Side-chain swaps in an antibody against a jujube disease resistance protein

The starting design is an antibody Fv that lies across the strands and neighboring loops of its target, disease resistance protein At3g14460 from Ziziphus jujuba var. spinosa. All structures and binding outcomes here are computed predictions, not measurements.

Target: MESFPEGGLPSKLKGLLVSKCTSLIKNRNDWNLRALQALEFFDFRDDANVKSFPGKDLLPPTLTWLSIGPLASLKRLDMKELQQLTSLKCLIIKECPKLKKLPRLPASLTCLTINECPALKKRCQREKGKDWNIISHIPRIHIDHEPV

Starting design: VH: EVQLQESGPSLVKPSQTLSLTCSVTGDAFENDYWSWIRKFPGNKLEYMGYIAPGGLSLYHPSLKSRISITRDTSKNQHYLQLSSVTTEDTATYYCANESLRYWGEGTLVTVSA VL: DIVLTQSPATLSVTPGDSVSLSCRASQSIDISLHWYQQKSHESPRLLIKYSSTLESGIPSRFSGSGSGTDFTLSINSVETEDFGMYFCQQSVESPYTFGGGTKLEIK

Structure prediction before any mutation:
Amino acid sequence: MESFPEGGLPSKLKGLLVSKCTSLIKNRNDWNLRALQALEFFDFRDDANVKSFPGKDLLPPTLTWLSIGPLASLKRLDMKELQQLTSLKCLIIKECPKLKKLPRLPASLTCLTINECPALKKRCQREKGKDWNIISHIPRIHIDHEPV
Amino acid sequence: EVQLQESGPSLVKPSQTLSLTCSVTGDAFENDYWSWIRKFPGNKLEYMGYIAPGGLSLYHPSLKSRISITRDTSKNQHYLQLSSVTTEDTATYYCANESLRYWGEGTLVTVSA
Amino acid sequence: DIVLTQSPATLSVTPGDSVSLSCRASQSIDISLHWYQQKSHESPRLLIKYSSTLESGIPSRFSGSGSGTDFTLSINSVETEDFGMYFCQQSVESPYTFGGGTKLEIK
């Protein structure tokens, strides 16, 4: 989905994949994703412009699965906004070459996948990486397709 | 290591549906994206689309009326269906992960009467 | 769609020569350009991600450079195993697209 749909999004929508749509970040109130009470899966991808994610009040707290990337310019994940995702179980971060560190992640997280994020991979090395203490409590961690 | 293998018929008649299976080992299958690519005679590569975690798919706009990419996480398989084929759909079909780091061996599908 | 134009279409060289292959994008793709090698009867093999990052197991004679719209794959001292097709691919937007390829062949 590359643009804001006329008539808004269905209230019963369980999953949403957004590709090449910077307008979602800039015009978030028009999309009103937080009103989607059934939304469990969100995938934001193929955006060259976004430098931080998700920004204020973008994602509903019902979300259980979040996937981001490729995001060529992404430098930062917003800690406060991610912490509001109290139902989040799985986080997938892929192909974010400029993302250098993780914030604290929600305590609900049981699955973390990091693929093709070289700076982040270095920071998340078992016991040696600067971000290891942020992720070490997560039961299932995969980095570049291998369990950690 | 991630390994992928295509399977399916090598010959399909015009107007029929091309159906291929990709079997995957060595990955957390449900957490990854699975893609189909085809290589036409003359070495032109076309990215056909993918299926995301959560089961949503995204397709090349030129194919969206004829293509379906699905998966079965209990079998670690994903599938390509391409309906209403013509001889112009003759190509070698590959499955791959989303980043195109891991590729299957490829399978030639010929569309001929 | 982002069009990737590869040149030359064919490059004939003797083993030991050093070569450069070009990929030009129709619009800026920053560093989101990747290089693949495909030998006869094989599937594509990833060589370089994000313009210049050499994949594990790929010989150091391969290197990549460029950003924006102009990208180069370089092979220092071509070996006989290097002959085949080379493709570039962009990942900044869907649908991802490939260049038309450069054939590296023995002179």

Numbering is sequential along each chain. Antibody residues are marked VH or VL, and unmarked residues are the target's. VH N31 and VH P53 rest on W65 and I92, while VH Y33 hydrogen-bonds to D43, S67 and K94. VH E98 pairs with R45, and VL K49 with E95 and E116. Each candidate is made from, and compared with, the best design so far.

Problem 1. VH D32 hydrogen-bonds to H145, and VL S94 grazes S19 and D46. What do VH D32F and VL S94N do together?

Solution. Predicted binding is much weaker. The complex cannot be modelled reliably, so no contacts are available to explain why.

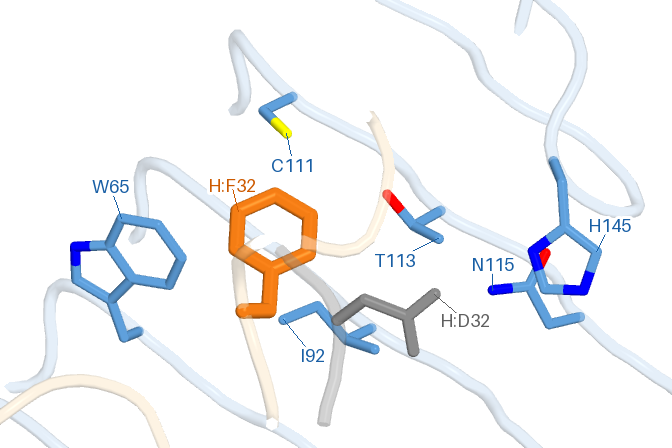
VH D32F, with the old side chain gray, the new one orange, and target residues including T113, N115 and H145 blue. In every panel, a dashed line is a polar contact in that particular model; the discussion ignores those that don't recur across predictions.

Problem 2. VH D32 bonds to H145, and VL Y96 hydrogen-bonds to R45 and D46. What follows from VH D32E with VL Y96R?

Solution. Computed binding goes up, and both swaps are kept. VH E32 retains the H145 bond, while VL R96 forms a salt bridge with E95 despite lying near the positive R45. The new pairing or glutamate's longer reach may help.

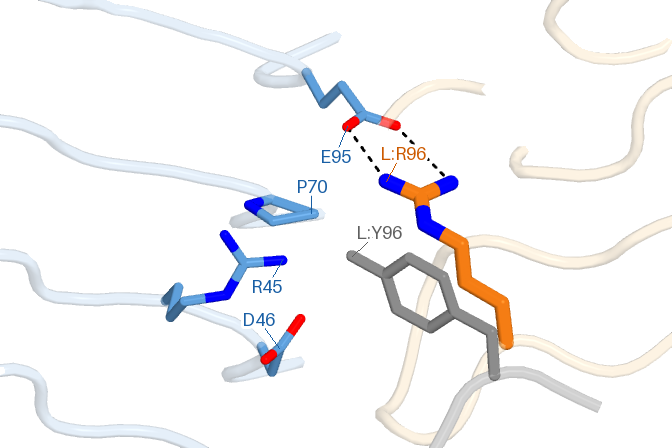
VL Y96R beside R45, D46 and E95.

Problem 3. VH N31 touches W65 and I92 and hydrogen-bonds to T113, while VL S91 brushes P70 and E95. How does VH N31H with VL S91E fare?

Solution. This candidate is a far poorer predicted binder. The histidine meets W65 and C111 but loses I92 and T113, and the glutamate sits near the negative E95. Both the lost bond and charge repulsion could contribute.

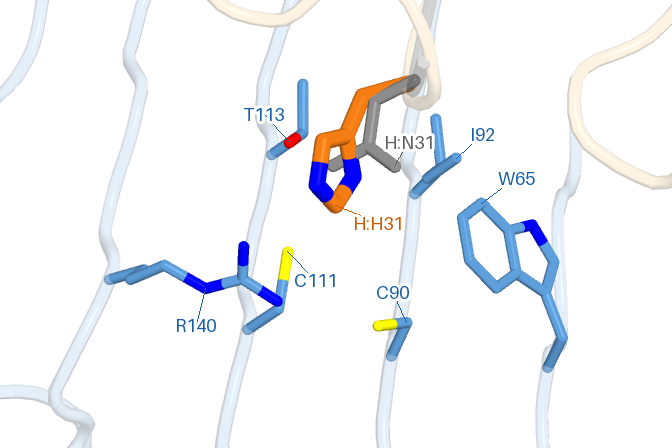
VH N31H among W65, I92, C111 and T113.

Problem 4. Neither VH G54 nor VL S51 makes lasting contact with the target. What happens with VH G54F and VL S51A?

Solution. The pair is predicted to strengthen binding and carries forward. VH F54, in CDR-H2, lies against F41, D43 and W65, while VL A51 remains unengaged. Covering aromatic surface plausibly helps, though neither swap is tested alone.

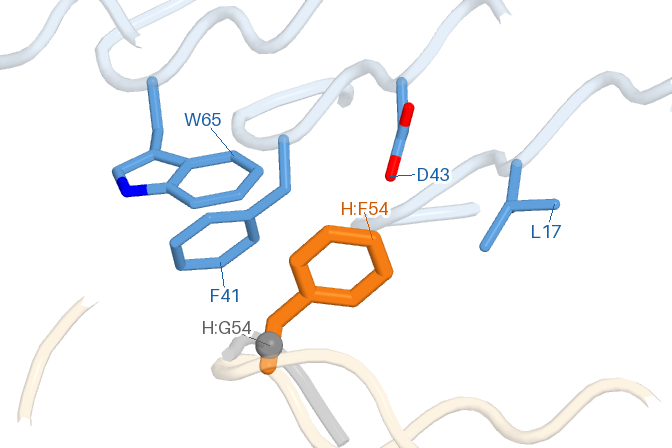
VH G54F with F41, D43 and W65.

Problem 5. VH N31 contacts I92 and T113, and VH E98 forms salt bridges with R45 and K94, close to E95. What comes of VH N31Y plus VH E98H?

Solution. Computed binding goes down. The tyrosine leans on W65 and C111 without bonding to T113. The histidine hydrogen-bonds to R45 and E95 and touches P70, which may not repay the lost salt bridges.

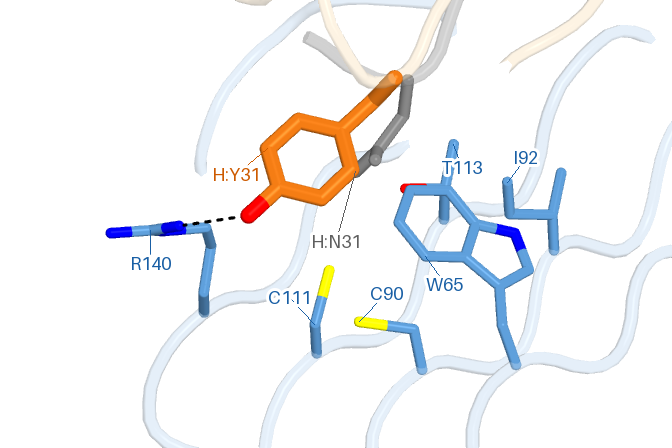
VH N31Y near W65, C111 and T113.

Problem 6. VL Y50, in CDR-L2, lies against P97 and P118 and hydrogen-bonds to the E116 backbone. What does VL Y50P do?

Solution. It is predicted to weaken binding. Of those contacts, proline keeps only P118. It lacks tyrosine's reach and hydroxyl, and new contacts nearby, such as VL I31 with P97, apparently do not compensate.

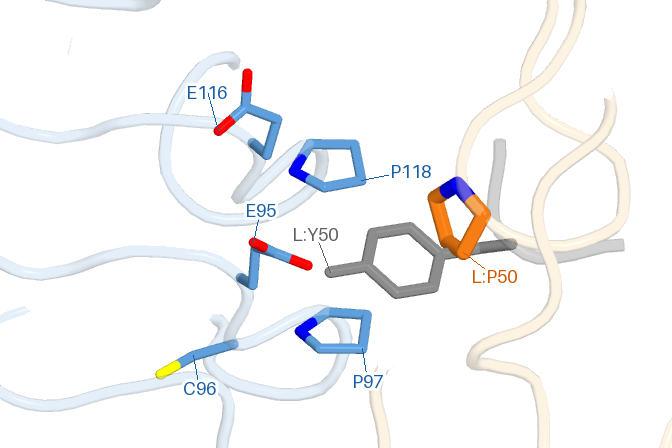
VL Y50P beside P97, E116 and P118.

Problem 7. VH E98 pairs with R45 and K94, and VL Y50 engages P97, E116 and P118. How do VH E98A and VL Y50K affect the complex?

Solution. They are predicted to destabilize it greatly. The alanine loses contact, the lysine meets P70 and pairs with E95, and the antibody shifts, breaking the bond from VH E32 to H145. The new pairing probably cannot replace the old anchors.

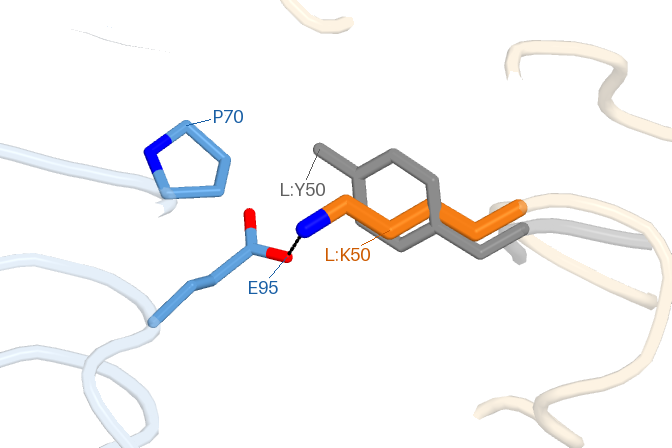
VL Y50K near P70 and E95, with the old binder overlaid on the new pose.

Problem 8. VH F54 covers F41, D43 and W65, and VL E93 forms a salt bridge with K20. What about VH F54A with VL E93Y?

Solution. Predicted binding is about the same, and neither swap is kept. The alanine touches only F41, the tyrosine meets A48, and VH L56 gains G15 and F41. Gains may offset losses, or the phenylalanine ring may matter less than its contacts suggest.

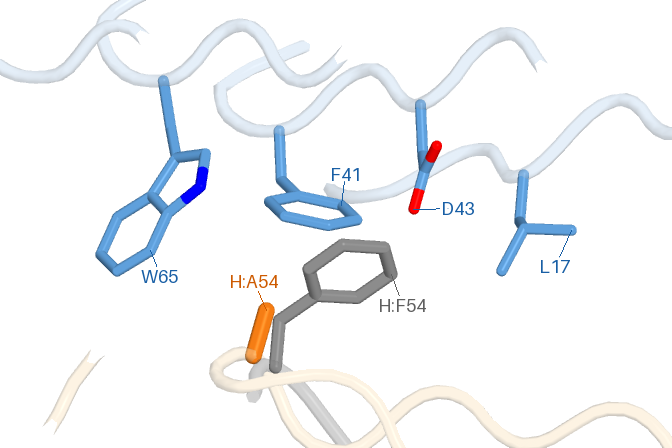
VH F54A with F41, D43 and W65.

Problem 9. VH N31 contacts I92 and T113, and VH R101 pairs with E116. Where do VH N31V and VH R101Q lead?

Solution. Computed binding hardly moves, so the best design so far stays. Valine rests on W65, and glutamine hydrogen-bonds to H145. These and new contacts with H142 may balance the lost bonds to T113 and E116.

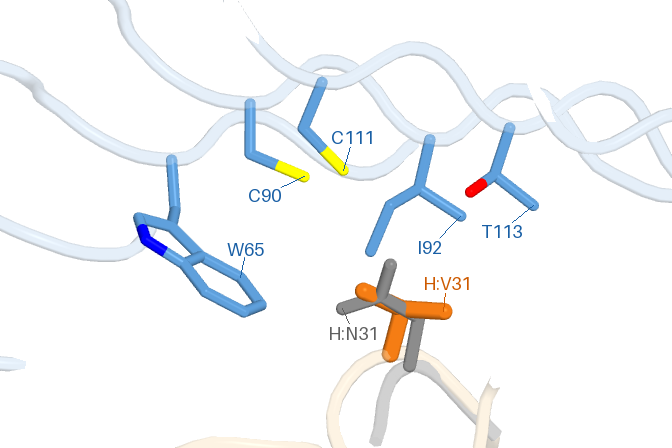
VH N31V near W65, I92 and T113.

Problem 10. VH P53, in CDR-H2, touches W65. What is the effect of VH P53L?

Solution. Predicted binding is stronger, and the swap is kept. Leucine reaches both F41 and W65, and its larger nonpolar side chain likely suits this aromatic patch. CDR-H1 also gains contacts with W65, H142 and H145.

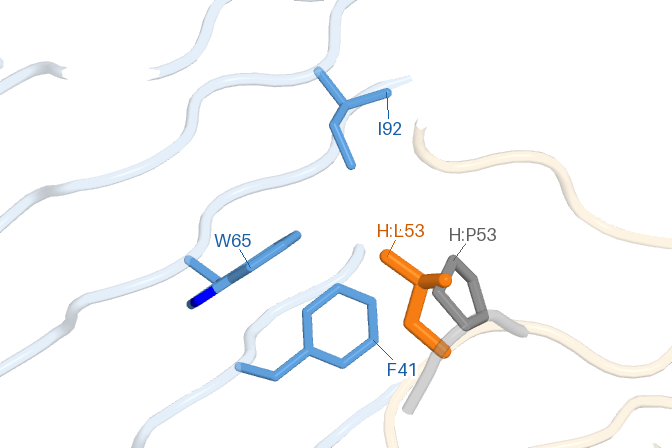
VH P53L beside F41, W65 and I92.

Problem 11. VH E32 bonds to H145, and VL R96 pairs with E95 near R45. How does VH E32H with VL R96N compare?

Solution. Computed binding drops sharply. Neither new residue holds a contact, and VH Y33 loses its bond to K94. Removing polar links from both chains is a likely cause.

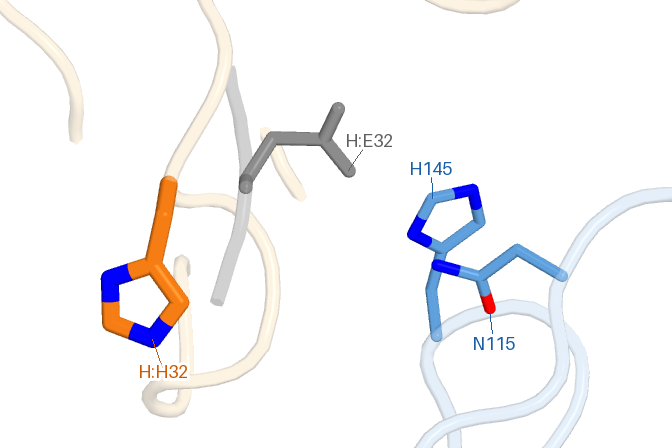
VH E32H with N115 and H145.

Problem 12. VH N31 contacts W65, I92 and T113, and VL S94 sits against D46. What results from VH N31V plus VL S94L?

Solution. The candidate is a much poorer predicted binder. Valine keeps W65 and I92 but cannot bond to T113. Leucine stays against D46, and VL R96 switches from E95 to D46. Nonpolar groups may be ill suited to these polar neighbors.

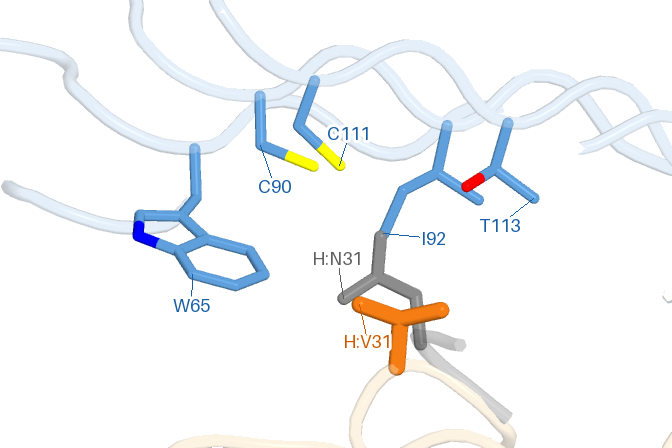
VH N31V among W65, I92 and T113.

Problem 13. VH A52 only skims L17, and VL R96 pairs with E95. What do VH A52W and VL R96M bring?

Solution. Predicted binding is far weaker. Tryptophan reaches F41, D43 and S67, while methionine finds no steady partner. VH Y33 loses its K94 bond and VH L53 loses F41. Crowding, the missing positive charge, or both may be responsible.

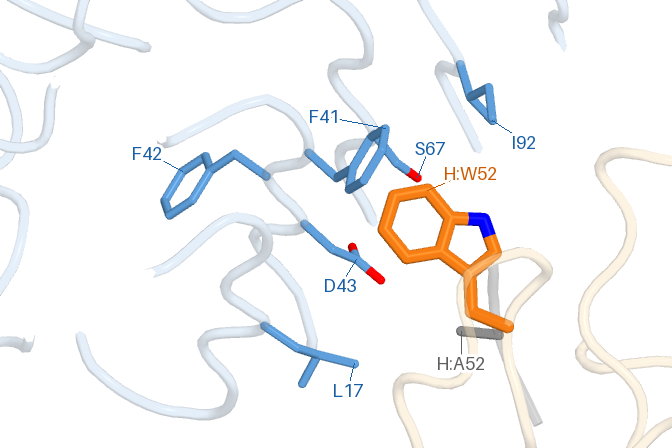
VH A52W near L17, F41, D43 and S67.

Problem 14. VL R96, in CDR-L3, bridges to E95 and lies near R45. What does VL R96K do?

Solution. Predicted binding is essentially unchanged, and arginine stays. Lysine remains near R45 without the E95 bridge, suggesting that this particular bridge is dispensable when the positive charge remains.

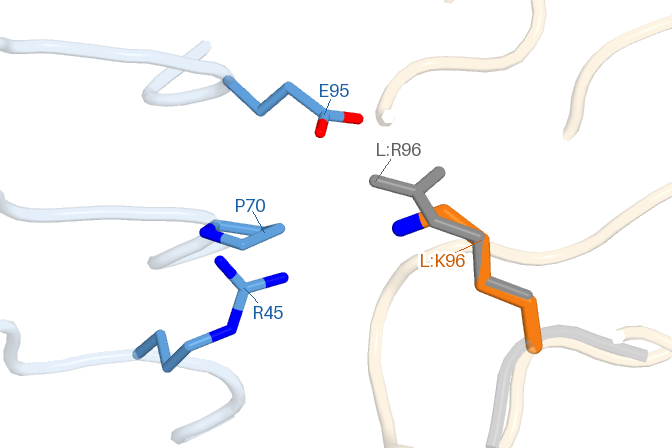
VL R96K with R45, P70 and E95.

Problem 15. VH L56 covers G15, L16, L17 and F41, while VH S99 touches E95 and hydrogen-bonds to E116. How do VH L56V and VH S99R fare?

Solution. They are predicted to weaken binding greatly. The shorter valine loses G15 and L16. Arginine pairs with E95 but approaches the positive K94, and VL K49 loses its own E95 bridge. Reduced packing and competing charges may both cost.

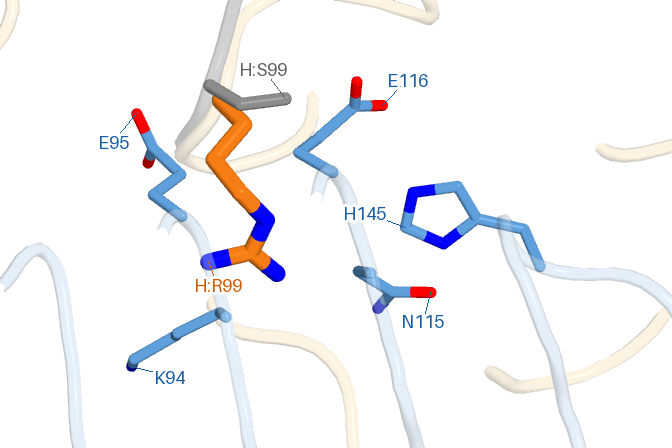
VH S99R among K94, E95, N115 and E116.

Problem 16. In CDR-H3, VH E98 pairs with R45 and K94, and VH S99 contacts E95 and E116. What happens with VH E98F and VH S99R?

Solution. Computed binding falls steeply, and no dependable bound structure emerges. Removing an acid and adding a base near R45 and K94 is a possible cause.

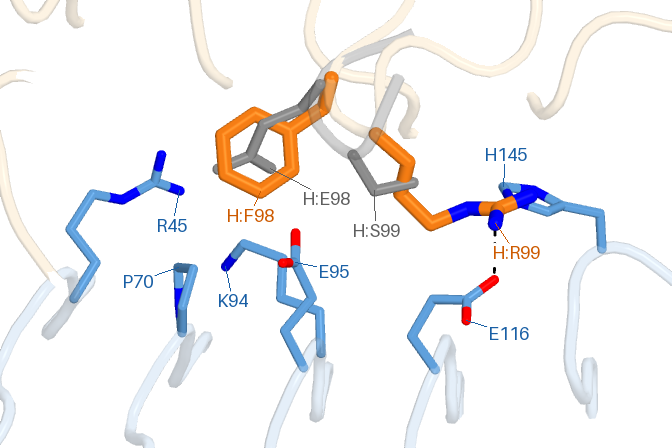
VH E98F and VH S99R near R45, K94, E95 and E116.

Problem 17. VL S94, in CDR-L3, touches D46. What does VL S94L do alone?

Solution. It is predicted to destabilize the complex. Leucine still touches D46, perhaps shielding that acid from water, and VL R96 again trades E95 for D46. The loss is milder than in Problem 12, suggesting that VH N31V adds a cost there, although the pair containing it in Problem 9 is neutral.

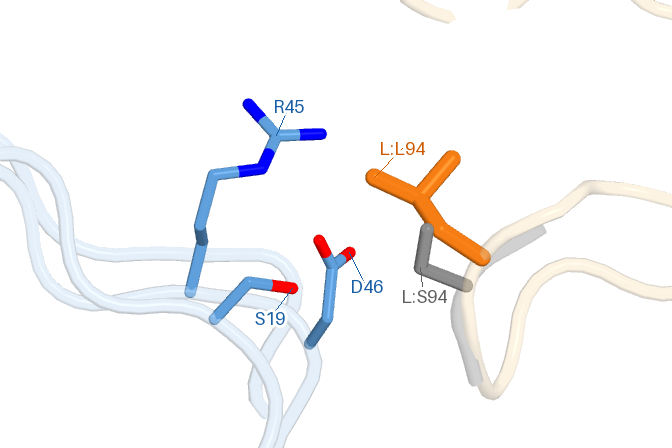
VL S94L beside S19, R45 and D46.

The best design overall is the candidate from Problem 10, a far better predicted binder than the start. It carries VH D32E, VH P53L, VH G54F, VL S51A and VL Y96R.

Final design: VH: EVQLQESGPSLVKPSQTLSLTCSVTGDAFENEYWSWIRKFPGNKLEYMGYIALFGLSLYHPSLKSRISITRDTSKNQHYLQLSSVTTEDTATYYCANESLRYWGEGTLVTVSA VL: DIVLTQSPATLSVTPGDSVSLSCRASQSIDISLHWYQQKSHESPRLLIKYASTLESGIPSRFSGSGSGTDFTLSINSVETEDFGMYFCQQSVESPRTFGGGTKLEIK

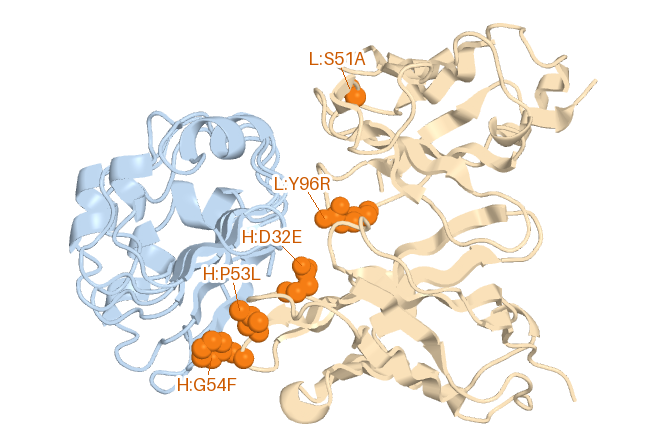
The whole final complex, with the target pale blue, the binder pale orange and the side chains that differ from the start as orange spheres.

The predictions favor nonpolar cover from CDR-H2 over F41 and W65. Leucine at VH 53 has the clearest support, while phenylalanine at VH 54 is less certain, and VH L56 extends the cover toward L17. Alongside, they favor hydrogen bonds from VH N31 to T113 and from VH E32 to H145. VH Y33 bonds to D43, S67 and K94, though it is never varied.

Around the charged patch, the favored arrangement is an acid at VH 98 facing R45 and K94, a positive side chain at VL 96, and small polar residues at VH 99 and VL 94. Tyrosine suits VL 50, against P97 and P118. The predictions argue against proline at VL 50 and leucine at VL 94. Paired swaps also caution against rings at VH 31, VH 32 or VH 52, an acid at VL 91 beside E95, and arginine at VH 99 beside K94.